Biochemist: The target is the probable S-adenosyl-L-methionine-binding protein MJ1583 from Methanocaldococcus jannaschii: MYYLKPIGVVEQNENYTVLNIFDEFVEGLDGLKEGDYIIVLVWFHKNDSEEKRKILKVHPRGDINNPLKGVFATRSPYRPNPIGKYTVKIHKIYRNKIFIDKIDAYNETPIIDIKIFSEKLDCPKI

The starting antibody Fv, numbered sequentially along each chain, is: VH: QVQLVQSGAEVKKPGASVKVSCKASGYTSMFGPYNWMRQAPGQGLEWMGWISPYSGGTKYADKFQGRVTFTLDTSISTAYMELSRLRSDDTAVYYCARGEKYGIPFEYWGQGTLVTVSS VL: DVVMTQSPLSLPVTLGQPASISCRSSQSLSIFEGYEELHWYLQKPGQSPQLLIYKASNRASGVPDRFSGSGSGTDFTLKISRVEAEDVGVYYCMQKVDSSPTFGQGTKLEIK

In silico complex, binder last:
Amino acid sequence: MYYLKPIGVVEQNENYTVLNIFDEFVEGLDGLKEGDYIIVLVWFHKNDSEEKRKILKVHPRGDINNPLKGVFATRSPYRPNPIGKYTVKIHKIYRNKIFIDKIDAYNETPIIDIKIFSEKLDCPKI
Amino acid sequence: QVQLVQSGAEVKKPGASVKVSCKASGYTSMFGPYNWMRQAPGQGLEWMGWISPYSGGTKYADKFQGRVTFTLDTSISTAYMELSRLRSDDTAVYYCARGEKYGIPFEYWGQGTLVTVSS
Amino acid sequence: DVVMTQSPLSLPVTLGQPASISCRSSQSLSIFEGYEELHWYLQKPGQSPQLLIYKASNRASGVPDRFSGSGSGTDFTLKISRVEAEDVGVYYCMQKVDSSPTFGQGTKLEIK
């Protein structure tokens, strides 16, 4: 059995969005700087129930008029593992705090991972 | 309702150890670490360190490094602070504190535990 | 360590009069504009400390609006517009810019 640990928490209100990294993981931020793009993986903890994790088909964007699709063909938080993915720019970084663009996530959303964005790796070439 | 309830007052001799408990109840979030502070009679507040309920990670203030140990029992939502090799100047009220919402430090405090070290 | 210096250390005040407490840090507590890691606590006689103000200017839940905080960078002020008898106690500022918070020495507010 494999476990995910949160590495931090989203702090978001009308004025700012901050990734707060737990102190034991702060050394992992070494090399990040203002202007970098990062991929932030979060856990949609407010959508995490045993029943919701069994959902495999949704109407995209919650619109009943859209055809039903498998959850893996969507970005729906209803899925077996309710992981959210955001690609964002770092505006400021100070020790354990990363100031980013607003994301569509609740305040106190757990952060499970951060990766550096790489155009070579993350942008498919057709 | 959010509460932190600490164990009762203790009287110890120099060289002994003391273990203070801090039981949390009513929390809807588990992100806030348990912080420990102390206050000697007539003195200000002194931070001792924290323990994370998520990772079990700890940080100890330099003054207490090597003498203090924080532990958790997550099954009963309880943190512990053990201070060893007690001296008379360790006589103080010991507090635990946590936040409920991230970004609001030390929002809730335990009632305090008086530890008296006397020969 | 970030050193926190409060002024005054003793503050006798007449009931109904305003009071002001200064807190000064050895380094900036500003992470960015509008994000100050400076917090105020009140310890009433015989009680645990209680949070009054977080992030320089935000009142904690249940704190009367006669309490206000202001300041940025290294200089911060707690104000009480009209002191009441229940305001007696020791006021502490605390910084949390890193993983090692530090407190000011405390300001003892007493009624004259």

Structural biologist: All the structures and binding outcomes here are computed predictions, not measurements.

Biochemist: In short, what is the expected effect of VH S29R, VH K101H and VL I31E on binding?

Structural biologist: Essentially none is expected, so the start remains the working design. VH Arg29 gains a salt bridge to target Glu108, and VH His101 a hydrogen bond to it. VL Glu31 keeps isoleucine's contacts with target Tyr94 and Lys97, adding a salt bridge to the latter. However, VH Arg29 sits near the target's positive Lys46, and VL Tyr35 loses its hydrogen bond to target Lys97, so gains and costs may cancel.

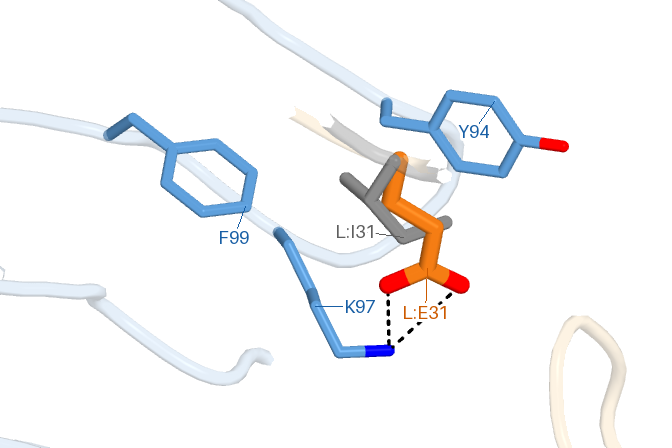
VL I31E beside target Tyr94, Lys97 and Phe99, with the old side chain gray, the new one orange and target residues blue. Here and below, any dashes link polar atoms that lie close in one sampled model; the text follows the consensus of the predictions, so the two can differ.

Biochemist: Is VH Y102D with VL E37Y likely to strengthen binding?

Structural biologist: No, it probably weakens it. VH Tyr102 in CDR-H3 lies against target Val9 and Asn20, while VL Glu37 pairs with target Lys97. The mutations remove an aromatic ring and a complementary charge, but this candidate cannot be placed reliably on the target, so its new contacts are unknown.

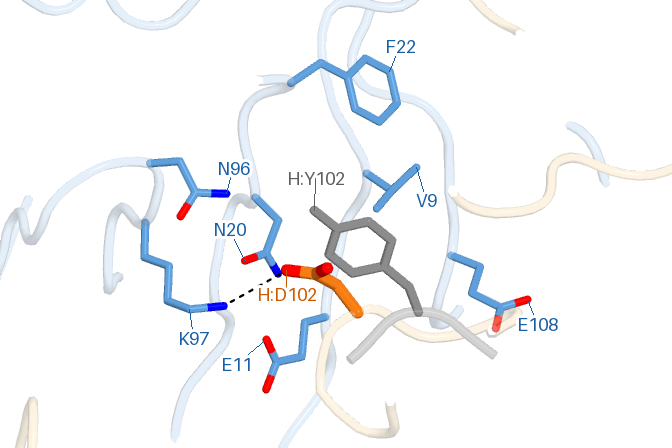
VH Y102D with target residues including Val9, Glu11 and Asn20.

Biochemist: Does VH S52R strengthen the binder's hold on the target?

Structural biologist: Yes, predicted binding is stronger, and this becomes the working design. Serine in CDR-H2 only grazes target Glu24. Arginine forms a salt bridge with it and rests against target Phe22, so its length and positive charge appear to suit this acidic loop.

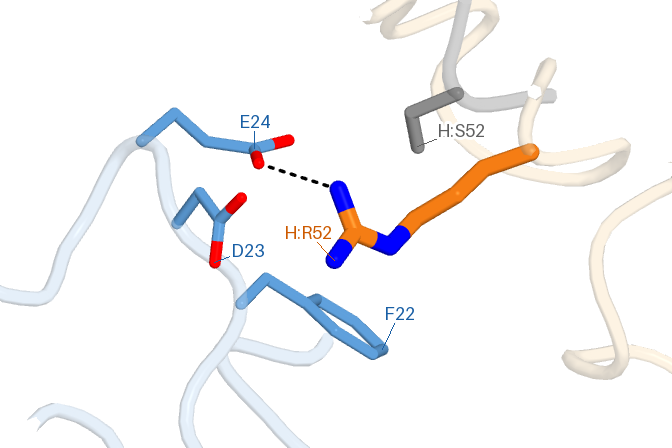
VH S52R with target Phe22, Asp23 and Glu24.

Biochemist: What does VH F31V do to affinity?

Structural biologist: It lowers predicted affinity. VH Phe31 in CDR-H1 covers a hydrophobic patch of target Pro6, Val9, Phe22 and Pro110. Valine reaches only Val9, apparently too small for the patch, so phenylalanine stays.

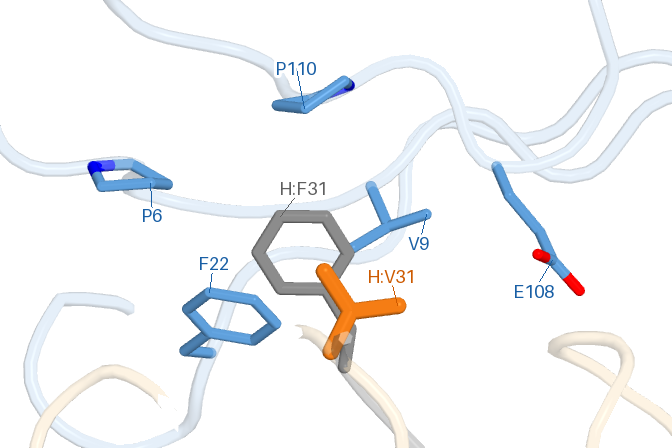
VH F31V with target Pro6, Val9, Phe22 and Pro110.

Biochemist: Suppose I claim that VH F31W with VH K101T beats the working design. Do you agree?

Structural biologist: I agree, it is predicted to bind better, and both mutations carry forward. VH Trp31 keeps the hydrophobic patch, adds contact with target Glu108 and hydrogen-bonds to its backbone. VH Thr101, like the lysine, only skirts target Asn107 and Glu108, while neighboring VH Tyr102 gains contact with target Glu11. This candidate alone cannot tell us which mutation matters.

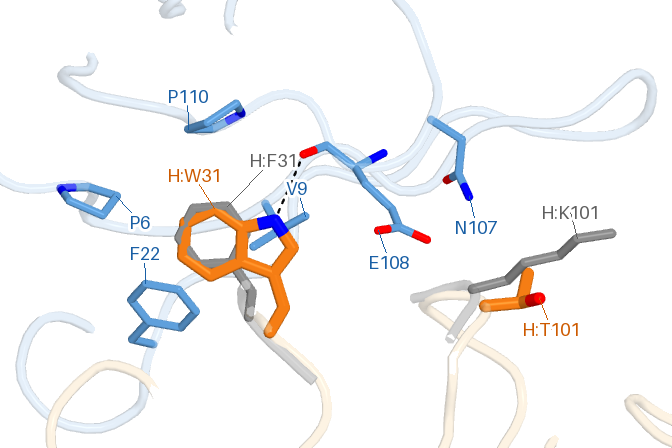
VH F31W and K101T with target residues including Phe22, Asn107 and Glu108.

Biochemist: What effect should I expect from VL G34V?

Structural biologist: It is expected to diminish binding. Glycine in CDR-L1 hardly reaches target Tyr16, whereas valine meets both Tyr16 and Phe99. But VL Tyr35 loses its hydrogen bond and packing with target Glu11, suggesting that the added bulk shifts the loop.

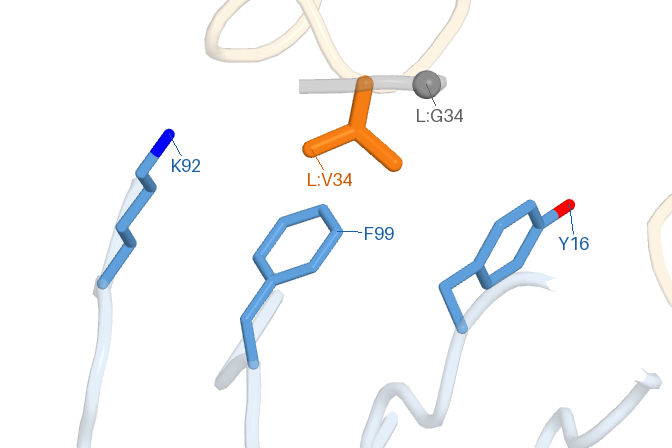
VL G34V with target Tyr16, Lys92 and Phe99.

Biochemist: Are VH E100N and VH Y102H likely to strengthen binding?

Structural biologist: No, they probably weaken it. VH position 100 makes little contact either way. VH Tyr102 spans target Val9, Glu11, Asn20 and Glu108, whereas histidine offers just a hydrogen bond to target Asn107. Lost packing is a plausible cause, though the mutations are not separated.

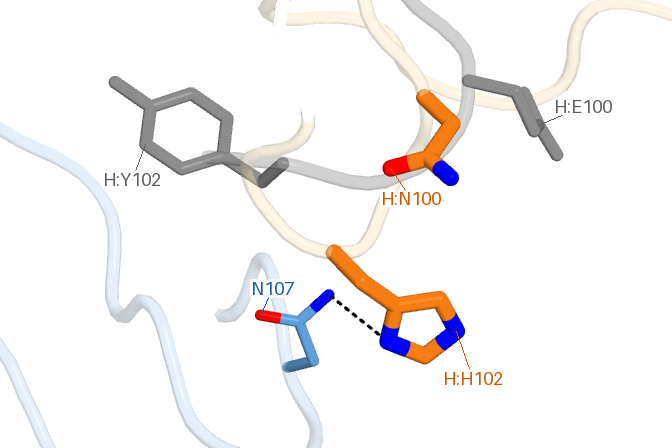
VH Y102H and E100N near target Asn107, with the old binder laid onto the new pose.

Biochemist: Does VH W31F tighten the hold?

Structural biologist: No, predicted binding stays roughly where it is, and the working design keeps tryptophan. Phenylalanine covers the same target residues without the hydrogen bond to the Glu108 backbone. That bond seems dispensable, which points to VH K101T as the likelier source of the earlier gain.

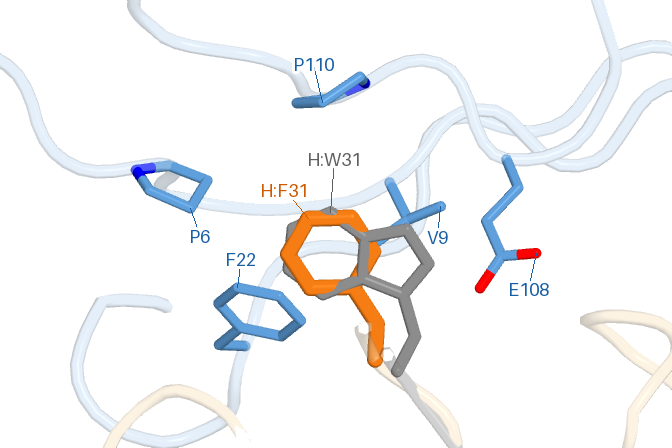
VH W31F with target Pro6, Val9, Phe22, Glu108 and Pro110.

Biochemist: What do VH E100H and VL S99W do to affinity?

Structural biologist: Nothing meaningful in the predictions, so neither is kept. VH His100 stays at the fringe of target Glu108. In CDR-L3, VL Trp99 trades serine's slight contact with target Arg95 for a hydrogen bond to Asp23 and packing against Asn96. VH Tyr102 loses contact with target Glu11, which may offset those additions.

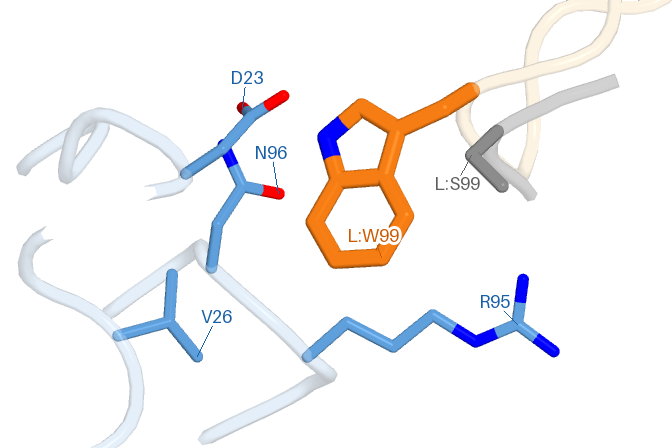
VL S99W with target Asp23, Val26, Arg95 and Asn96.

Biochemist: My claim is that VH G32S with VL F32Y makes a better binder. Agree or disagree?

Structural biologist: Disagree; it is computed to be about equal, and the working design stands. Neither residue at VH position 32 makes lasting contact. VL Tyr32 lies against target His91, Lys92 and Phe99 just as phenylalanine does, so the hydroxyl appears to add little.

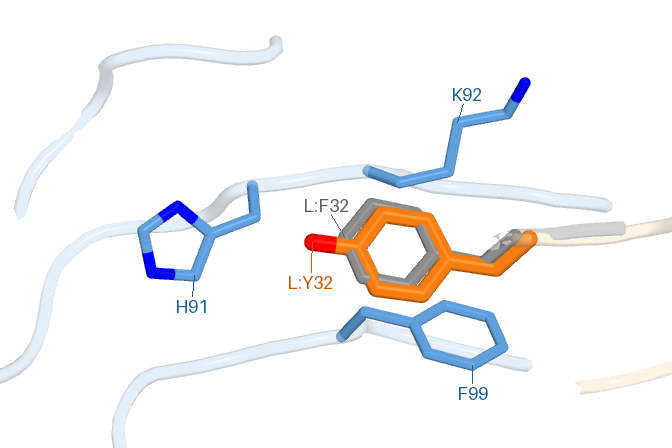
VL F32Y with target His91, Lys92 and Phe99.

Biochemist: What is the expected effect of VH W31N, VH Y54M and VL I31W?

Structural biologist: They are expected to diminish binding. VL Trp31 reaches well beyond isoleucine's contacts with target Tyr94 and Phe99, spreading across the strands. But VH Asn31 retains only target Val9, and VH Met54 largely loses tyrosine's contact with target Pro6. Broader VL packing apparently fails to compensate for two missing VH aromatics.

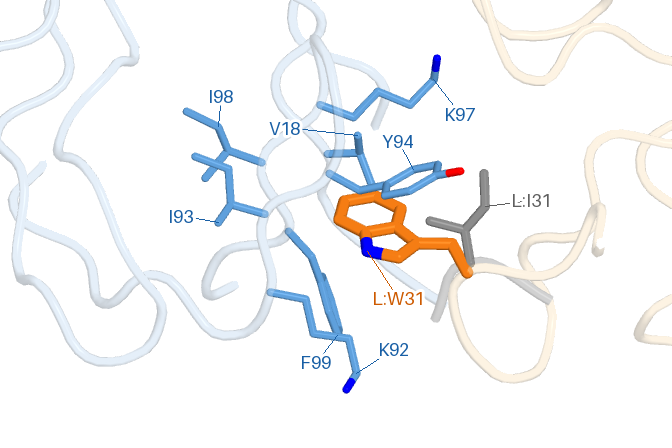
VL I31W with target residues including Val18, Tyr94, Lys97 and Phe99.

Biochemist: Are VH W31F, VH R52Q and VL S100T together likely to strengthen binding?

Structural biologist: Yes, likely, and this becomes the working design. VH Phe31 keeps the hydrophobic patch, and both it and VH Met30 make backbone hydrogen bonds to target Glu108. VH Tyr102 moves its backbone bond from target Glu108 to Asn107. VH Arg52 already lacks its salt bridge here, and glutamine merely brushes target Phe22. VL position 100 has no stable contact either way. The contacts don't clearly explain the gain.

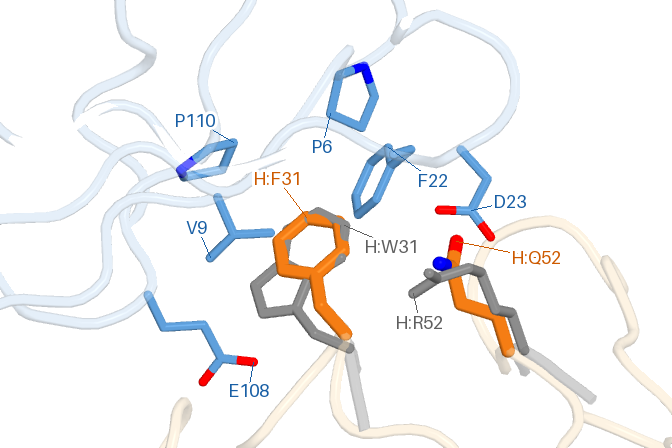
VH W31F and R52Q with target residues including Phe22, Asp23 and Glu108.

Biochemist: Does VH Y54D strengthen the hold?

Structural biologist: No, modelled binding gets weaker. VH Tyr54 in CDR-H2 rests on target Pro6 and Phe22, which aspartate scarcely reaches. A short, charged side chain probably suits that nonpolar surface poorly, especially near an acidic loop.

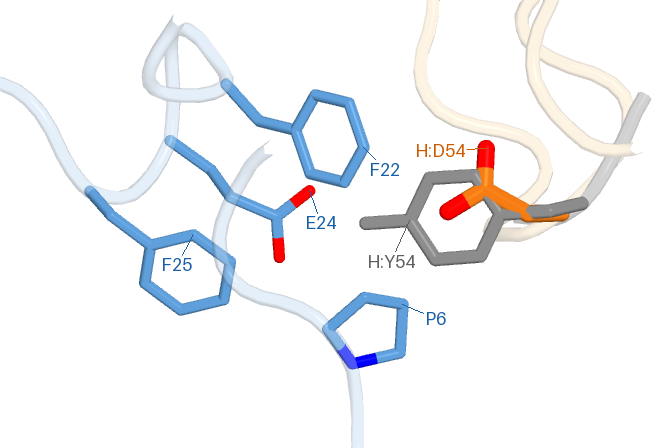
VH Y54D with target Pro6, Phe22, Glu24 and Phe25.

Biochemist: What do VH F31Y, VH Q52R and VL F32Y do to affinity?

Structural biologist: They lower predicted affinity. VH Arg52 meets target Phe22 more fully than glutamine does. VH Tyr31 keeps the hydrophobic patch but loses packing and a backbone bond with target Glu108, while VL Tyr32 loses target His91. Those losses may add up, but no single mutation can be blamed.

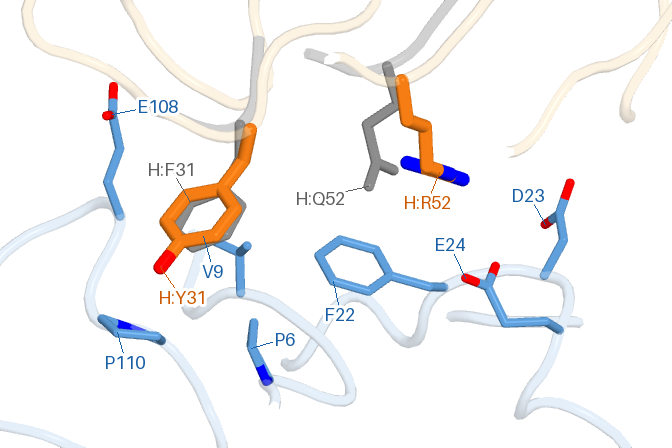
VH F31Y and Q52R with target residues including Phe22, Glu24 and Glu108.

Biochemist: Suppose I claim that VH F31V improves the current working design. Agree or disagree?

Structural biologist: Disagree; it is predicted to bind far worse. Valine again keeps only target Val9, giving up Pro6, Phe22, Glu108 and Pro110. The backbone bonds from VH positions 30 and 31 to target Glu108 also disappear, which may explain the larger penalty this time.

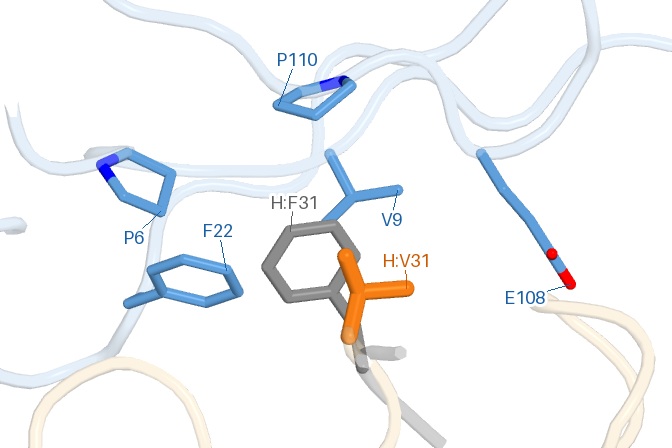
VH F31V with target Pro6, Val9, Phe22, Glu108 and Pro110.

Biochemist: Briefly, what should I expect from VH Q52R with VH G57V?

Structural biologist: No real effect is expected, so neither carries forward. Unlike glutamine, VH Arg52 forms a salt bridge with target Glu24, which VH Val57 just reaches and glycine does not. However, VH Met30 and Phe31 lose their backbone bonds to target Glu108, possibly an even trade.

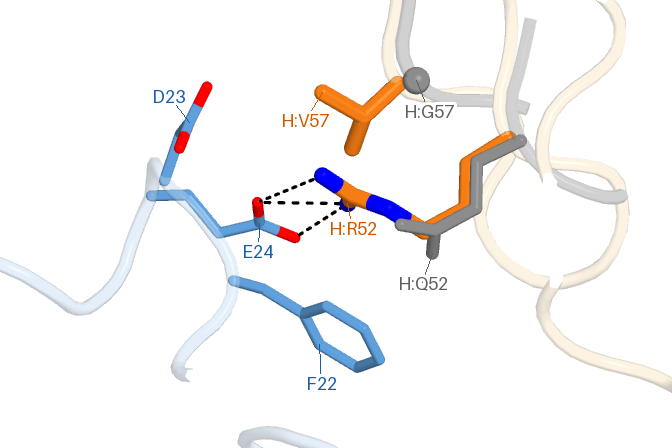
VH Q52R and G57V with target Phe22, Asp23 and Glu24.

Biochemist: Are VH Q52R and VH G57V likely to strengthen binding when joined by VL V97L?

Structural biologist: No, that probably weakens it. The VH pair makes the same contacts as before and is neutral by itself, which implicates VL Leu97 in CDR-L3. It adds target Arg95 to valine's contact with Tyr94, but VL Tyr35 loses its hydrogen bond to target Lys97, and VH Tyr102 loses target Glu11. The longer side chain may disturb the fit.

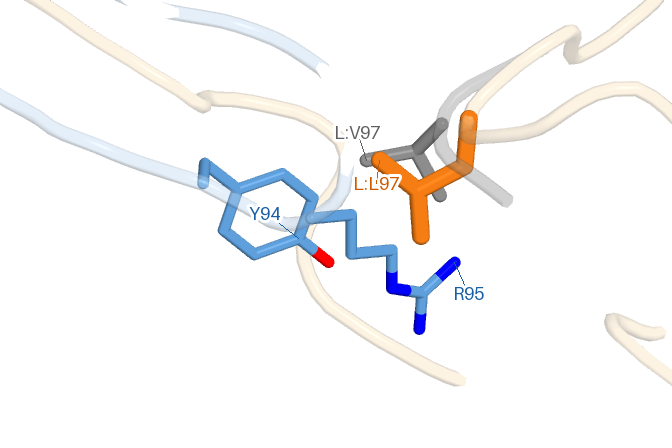
VL V97L with target Tyr94 and Arg95.

Biochemist: Do VH W50N, VL F32K and VL V97M strengthen the hold?

Structural biologist: No, predicted binding gets weaker. VH Asn50 loses tryptophan's faint contact with target Asp23, and VL Met97 still meets target Tyr94. VL Lys32 keeps target Phe99 but loses His91 and Lys92. A positive charge may suit that lysine-bearing strand less than a ring does, though all three mutations could contribute.

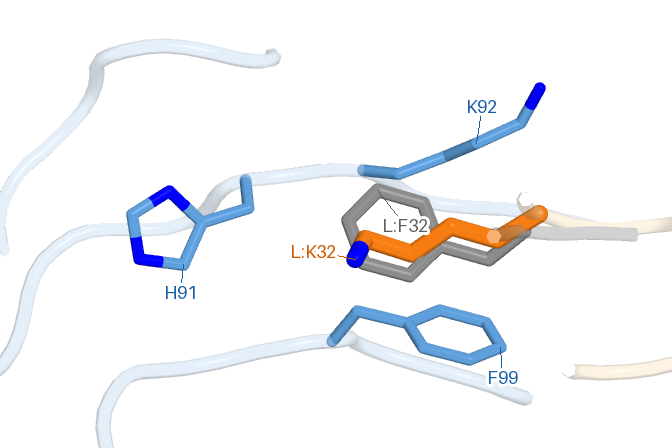
VL F32K with target His91, Lys92 and Phe99.

Biochemist: Which candidate ranks best overall?

Structural biologist: The working design, which differs from the start by VH S52Q, VH K101T and VL S100T. It is predicted to bind far better than the start, with moderate confidence in the modelled interface. Its sequence is: VH: QVQLVQSGAEVKKPGASVKVSCKASGYTSMFGPYNWMRQAPGQGLEWMGWIQPYSGGTKYADKFQGRVTFTLDTSISTAYMELSRLRSDDTAVYYCARGETYGIPFEYWGQGTLVTVSS VL: DVVMTQSPLSLPVTLGQPASISCRSSQSLSIFEGYEELHWYLQKPGQSPQLLIYKASNRASGVPDRFSGSGSGTDFTLKISRVEAEDVGVYYCMQKVDSTPTFGQGTKLEIK

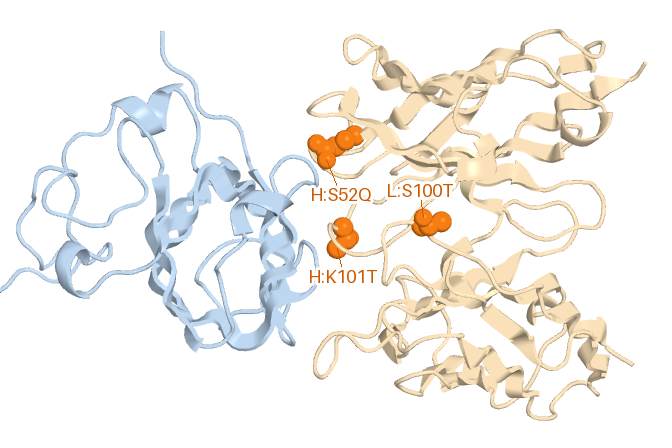
The whole final complex, with the target pale blue, the binder pale orange and side chains that differ from the start as orange spheres.

Biochemist: What does this target want from a binder?

Structural biologist: The predictions favor aromatic cover of the target's Pro6, Val9, Phe22 and Pro110 patch, with phenylalanine or tryptophan at VH 31 and tyrosine at VH 54. Alongside, they favor VH Tyr102, VH Thr101 and backbone hydrogen bonds to target Asn107 and Glu108. VH 52 accepts glutamine or arginine, so its salt bridge seems optional.

On the target's strands, the favored design packs VL Ile31, Phe32, Tyr35 and Val97 against the surface around target Tyr94 and Phe99. It pairs VL Glu37 with target Lys97, and VL Lys55 with target Glu11.

The predictions disfavor small or charged replacements for the interface aromatics, and extra bulk at VL 34 or VL 97. New contacts seem to help little when they cost existing ones.